A phenylalanine near the end of a helix, just ahead of an aromatic loop, was the landmark of this site on a bacterial DUF86 domain-containing protein. Beside it ran a largely hydrophobic helical surface bordered by charged side chains.

Target: MPHREWRIRIEDILNAIERTKRHINGLSEDQFSKDEKTIDAVIHTFAIIGEAASCVPREIQKKHPTIPWLEMTDMRNFIIHEYFGVSTRVLWKTIHDDLPMAVPLLKELLK

Starting minibinder, 67 residues: DEERRRALFRMMFRFMIGSVVGDDDEEVDRAMEEFDRVMEQFTDPEEQRRAFRALMRFAKRRRAERR

The predicted pose of the binder on its target:
Amino acid sequence: MPHREWRIRIEDILNAIERTKRHINGLSEDQFSKDEKTIDAVIHTFAIIGEAASCVPREIQKKHPTIPWLEMTDMRNFIIHEYFGVSTRVLWKTIHDDLPMAVPLLKELLK
Amino acid sequence: DEERRRALFRMMFRFMIGSVVGDDDEEVDRAMEEFDRVMEQFTDPEEQRRAFRALMRFAKRRRAERR
């Protein structure tokens, strides 16, 4: 039985997070704040997270009610419609302090 | 895992509040302190979702009223 498209979407998130780690590897916060291409790549990672969440079928979402699917989808909509820029300090903290904590939860979905 | 669920909420909140309040690091820090205080009061996923949404509505309202 084929695993469905939604598992690919979760893999897309994990891959985007890994790319973010590679992009920031070796950078100081100051270097990051001046690196437009890396900043754009990081913001795109958050868009990928939200887009992937919006593509997961409701029946799968119901099986994993501890995942904040709707809020992740809202984040994608926020980036598209309401985004006016981002503090590079805040972005740096988010990718170092918060993003890694989310990885194990996403990996649990693929088991 | 409740702790990891909170981390996802925290990630999303910090990212979005950073865009809403812009370069005011002190305001972001205060918002994150309030976020942590509120979210740690709830272990139920639905309560956390409601709290998250309330915190986001407050932040968006402040942006609409910004000087």

All the structures and outcomes described here were computed, and none was checked by experiment.

The binder's first helix supplied most of the interface, laying L8, M11, M12, F15 and M16 against the target, with M16 on that landmark, target F78. Helix 2 met target R89 and V90, while helix 3 reached target E71 and E82. Each design was made by substitution in the baseline, the best binder up to that point.

## Design 1: R10→K

R10→K in helix 1 left predicted binding about the same. The arginine had formed a salt bridge with target D98, which the lysine only grazed, suggesting that this bridge contributed little. The starting sequence remained the baseline.

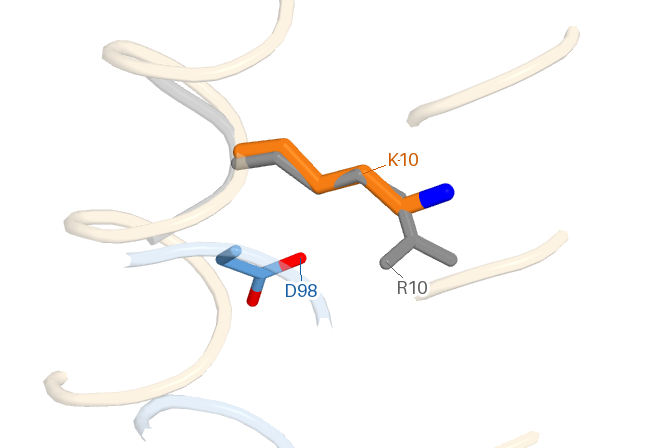
R10→K beside target D98, with the old side chain in gray, the new one in orange and target residues in blue. These views use one predicted model apiece and draw its polar contacts as dashes; some don't hold up in repeat predictions, and the text doesn't count them.

## Design 2: L8→V and R10→Q

Combining L8→V and R10→Q in helix 1 weakened predicted binding, and neither was kept. The shorter valine still met target P68 but traded target L105 for A102. Glutamine replaced the salt bridge to target D98 with a hydrogen bond. Binder M11 also lost target F46 and I49, so looser hydrophobic packing was a plausible cause, though the substitutions were not separated.

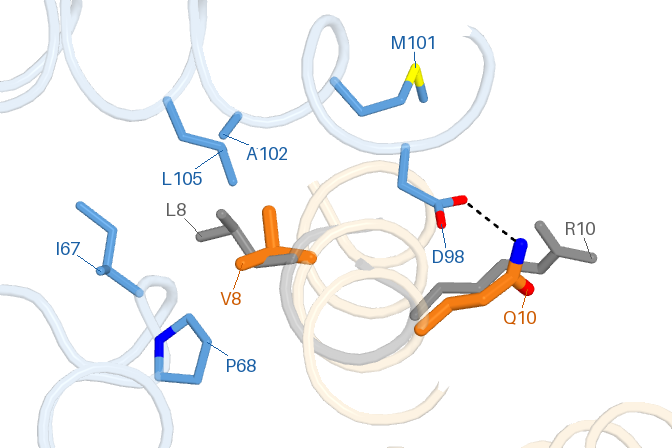
L8→V and R10→Q with target P68, D98, A102 and L105.

## Design 3: D25→N and R63→K

With D25→N in helix 2 and R63→K in helix 3, predicted binding was essentially unchanged. Asparagine stayed against target R89 without the salt bridge, and lysine rested on target F84 as arginine had. Another charge pair thus looked dispensable, and the baseline stood.

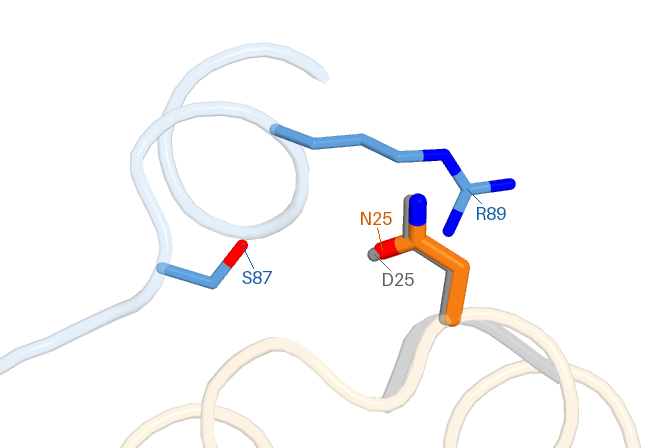
D25→N near target S87 and R89.

## Design 4: F9→L

F9→L in helix 1 gave stronger predicted binding and became the baseline. Leucine touched target P68 and E71, just as the ring had. Nearby, binder R5 gained a hydrogen bond to the backbone of target T66, contact with P68 and a salt bridge to E71, while binder R53 lost its bridge to that glutamate. The smaller side chain may have let this end of the helix settle better.

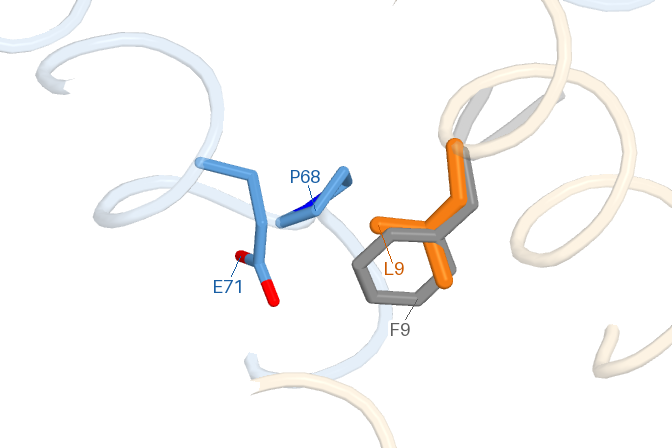
F9→L against target P68 and E71.

## Design 5: E3→R and S19→M

Predicted binding was weaker with E3→R and S19→M, at opposite ends of helix 1, so both were dropped. Arginine gave up the glutamate's contact with target M101. Methionine reached target I79 and V86 but sacrificed the serine's hydrogen bond to the backbone of target G85. Either loss could have mattered.

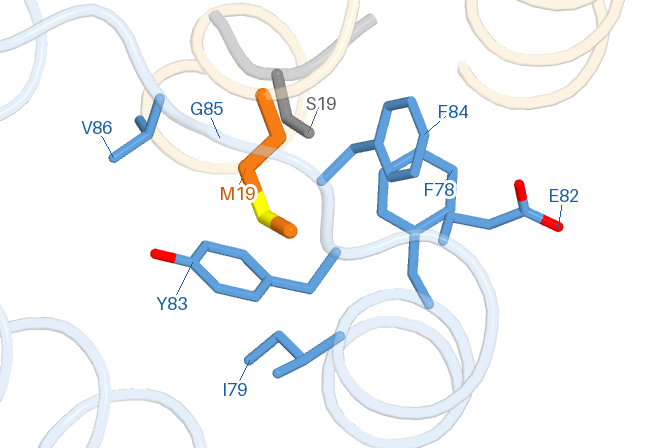
S19→M among target F78, I79, Y83, G85 and V86.

## Design 6: M16→V and R63→K

M16→V in helix 1, paired with R63→K, made predicted binding far weaker, and the baseline held. Valine still touched target M75 and F78, and lysine gained a salt bridge to target E82. However, binder F15 lost target M75, and binder S19 lost target Y83 and the G85 hydrogen bond. A short, β-branched residue may have unsettled its helical neighbours, although the pairing left the cause uncertain.

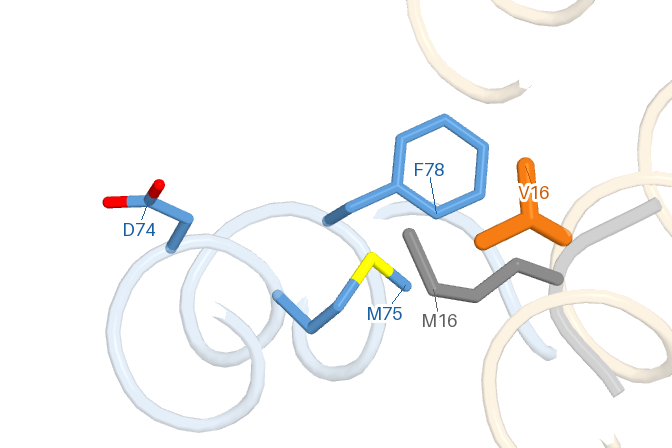
M16→V with target D74, M75 and F78.

## Design 7: M12→A and Q48→R

M12→A in helix 1 and Q48→R in helix 3 strengthened predicted binding, and both were carried forward. Methionine had spanned target P68, E71, M72 and M75, whereas alanine kept only M75. Binder L8 now reached target I67 and M72, and binder A7 reached target A102. Position 48 hardly met target E71 in either form. Removing bulk perhaps seated helix 1 more snugly, but a contribution from the new charge could not be excluded.

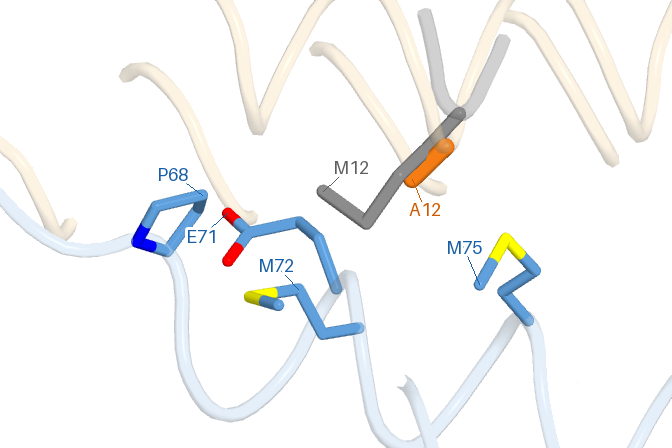
M12→A facing target P68, E71, M72 and M75.

## Design 8: M16→Y and F52→Y

M16→Y with F52→Y in helix 3 produced far weaker predicted binding, and the pair was discarded. The methionine had lain against target D74, M75 and F78, and the phenylalanine against target E71. This design could not be placed reliably on the target, so crowding by the rigid ring at position 16 was only a guess.

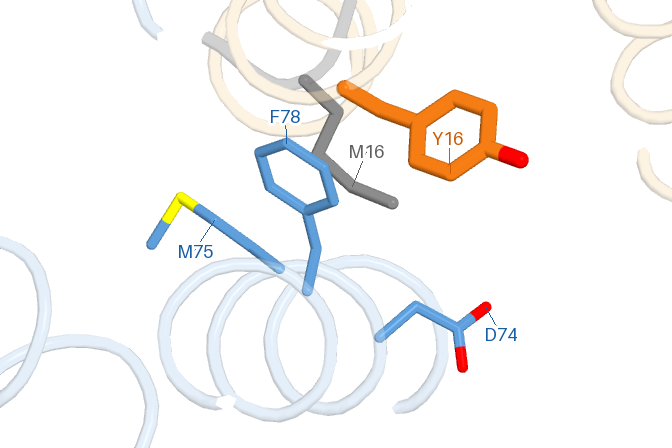
M16→Y alongside target D74, M75 and F78.

## Design 9: A7→Y

Predicted binding became far weaker with A7→Y in helix 1, so alanine stayed. It had sat against target M101 and A102, while tyrosine met D98 and M101. Farther along, binder F15 lost target I43, and binder G18 lost its backbone hydrogen bond with target S87. The ring probably needed more room than this close approach allowed, displacing the helix.

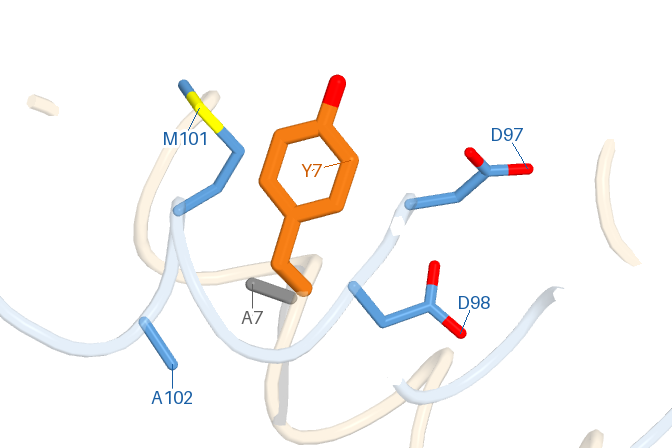
A7→Y beside target D97, D98, M101 and A102.

## Design 10: M16→R

M16→R alone left predicted binding far weaker and was not retained. Arginine kept target F78 but lost D74 and M75, and binder M11 and A12 lost target I49 and M75, respectively. A new salt bridge from binder R14 to target D97 evidently did not compensate. This patch appeared to suit methionine's flexible, nonpolar chain much better than a charged one.

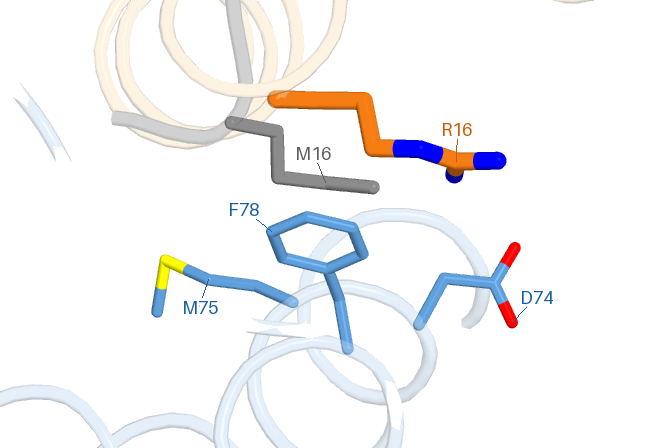
M16→R near target D74, M75 and F78.

## Design 11: R10→Y and G22→F

Together, R10→Y and G22→F yielded stronger predicted binding and formed the next baseline. Tyrosine gave up the salt bridge and only brushed target D98. In the loop after helix 1, glycine had scarcely reached target S87, whereas phenylalanine lay against target G85 and V86. That added packing seemed the likelier source of the gain, though neither substitution was tried alone.

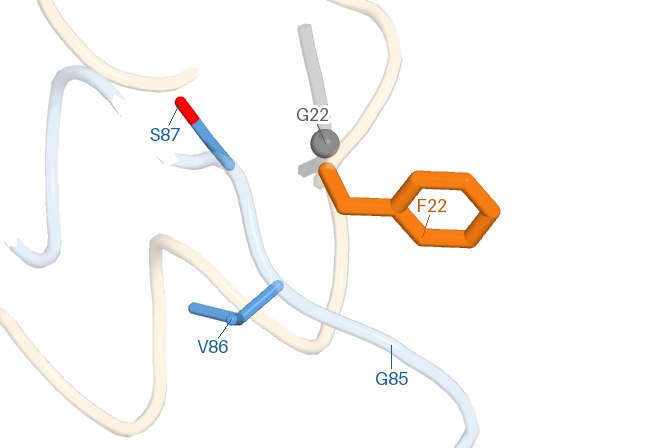
G22→F by target G85, V86 and S87.

## Design 12: A7→D and F15→E

A7→D and F15→E in helix 1 resulted in far weaker predicted binding, leaving the baseline in place. No dependable arrangement of the complex emerged. Alanine had fitted against target M101 and A102, and phenylalanine had filled a pocket of target I43, F46, M75, I79, Y83 and L91. Burying a carboxylate at either spot would be expected to be costly.

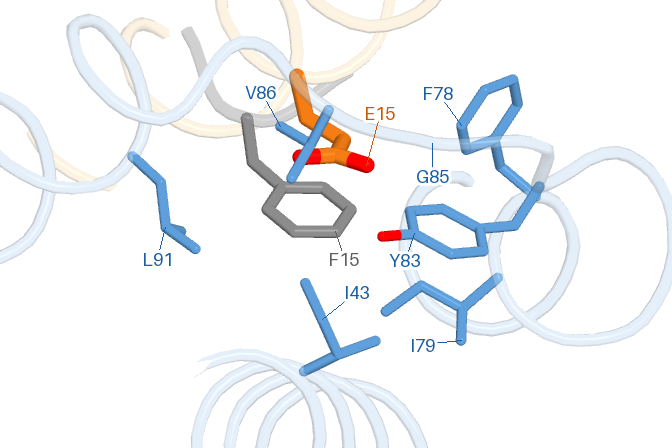
F15→E, overlaid on the earlier design's pose, with target I43, I79, Y83 and L91.

## Design 13: Y10→R and M16→V

When Y10→R accompanied M16→V, predicted binding was far weaker, and neither was adopted. Arginine restored the salt bridge to target D98, but valine held only target F78, losing D74 and M75. Binder M11 also came away from target F46 and I49. Since earlier baselines had tolerated R10, the valine was the main suspect.

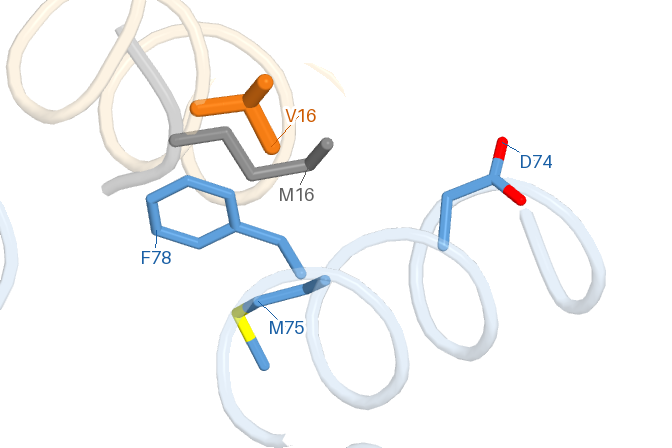
M16→V opposite target D74, M75 and F78.

## Design 14: S19→M

On its own, S19→M weakened predicted binding, so serine was kept. Methionine preserved contact with target F78, Y83 and V86 and added I79, but again lacked the hydrogen bond to the G85 backbone. Binder helices 2 and 3 lost some packing as well. A small hydroxyl seemed to serve this target loop better than extra hydrophobic bulk.

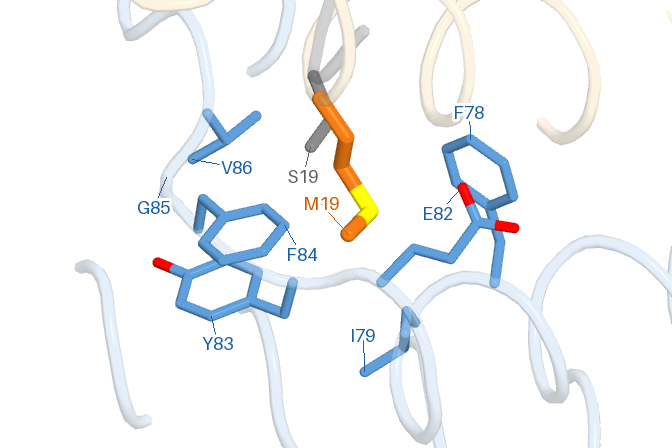
S19→M with target F78, I79, Y83, G85 and V86.

## Design 15: V28→Y

V28→Y in helix 2 led to far weaker predicted binding and was set aside. Valine had rested on target V90. Tyrosine may have been too large for that gap, but the modelled complex was too uncertain to show its contacts.

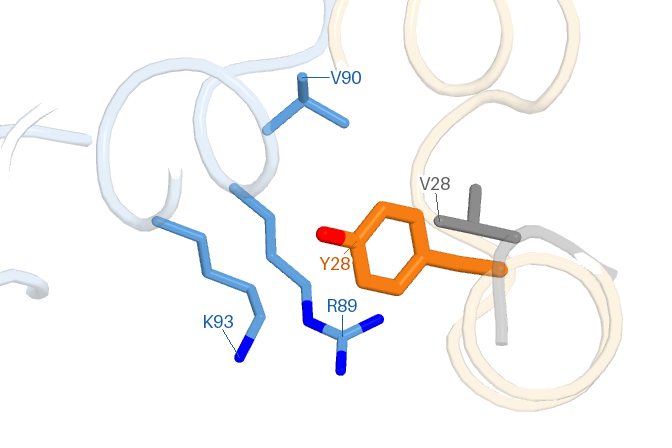
V28→Y near target R89, V90 and K93.

## Design 16: F15→I and M56→L

Predicted binding was weaker after F15→I and the helix 3 substitution M56→L, and the baseline was retained. Isoleucine kept target F46, M75 and I79 and gained T94, but lost I43, Y83 and L91. Leucine added contact with target F78, while binder S19 lost its hydrogen bond to target G85. Incomplete filling of the pocket was a reasonable reading, although the leucine could have contributed.

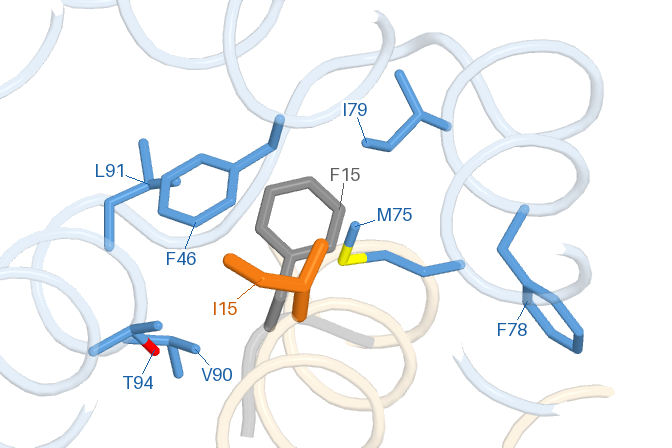
F15→I among target F46, M75, I79, L91 and T94.

## The resulting binder

Design 11 was the best overall, carrying F9→L, R10→Y, M12→A, G22→F and Q48→R. Its interface was modelled with confidence, and its predicted binding was far stronger than that of the start.

Final sequence: DEERRRALLYMAFRFMIGSVVFDDDEEVDRAMEEFDRVMEQFTDPEERRRAFRALMRFAKRRRAERR

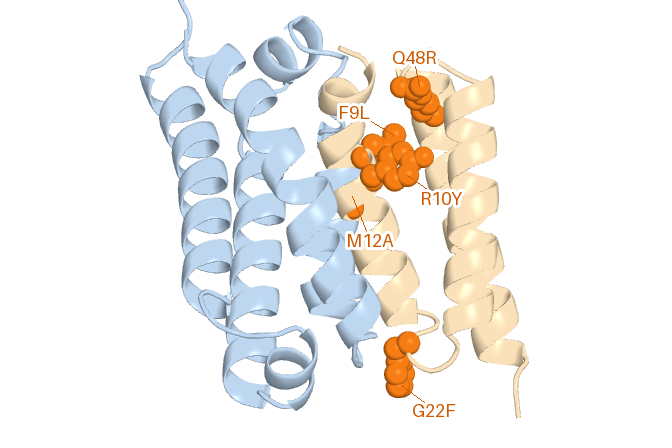
The final complex, with the target in pale blue, the binder in pale orange and side chains that differ from the start as orange spheres.

The predictions favored a hydrophobic face on binder helix 1, with L8 and M11 packed against the target, an aromatic F15 in the pocket around target F46, and a flexible M16 across target M75 and F78. Around that core they preferred modest side chains: alanine at 7, leucine at 9, a hydrogen-bonding serine at 19 and valine at 28. Alanine at 12 and phenylalanine at 22 were also favored, each as part of a pair.

The salt bridges from binder positions 10 and 25 appeared expendable. The predictions argued against bulky residues at 7, 19 or 28, and against every design that replaced F15 or M16, including those that put a charge into this hydrophobic core.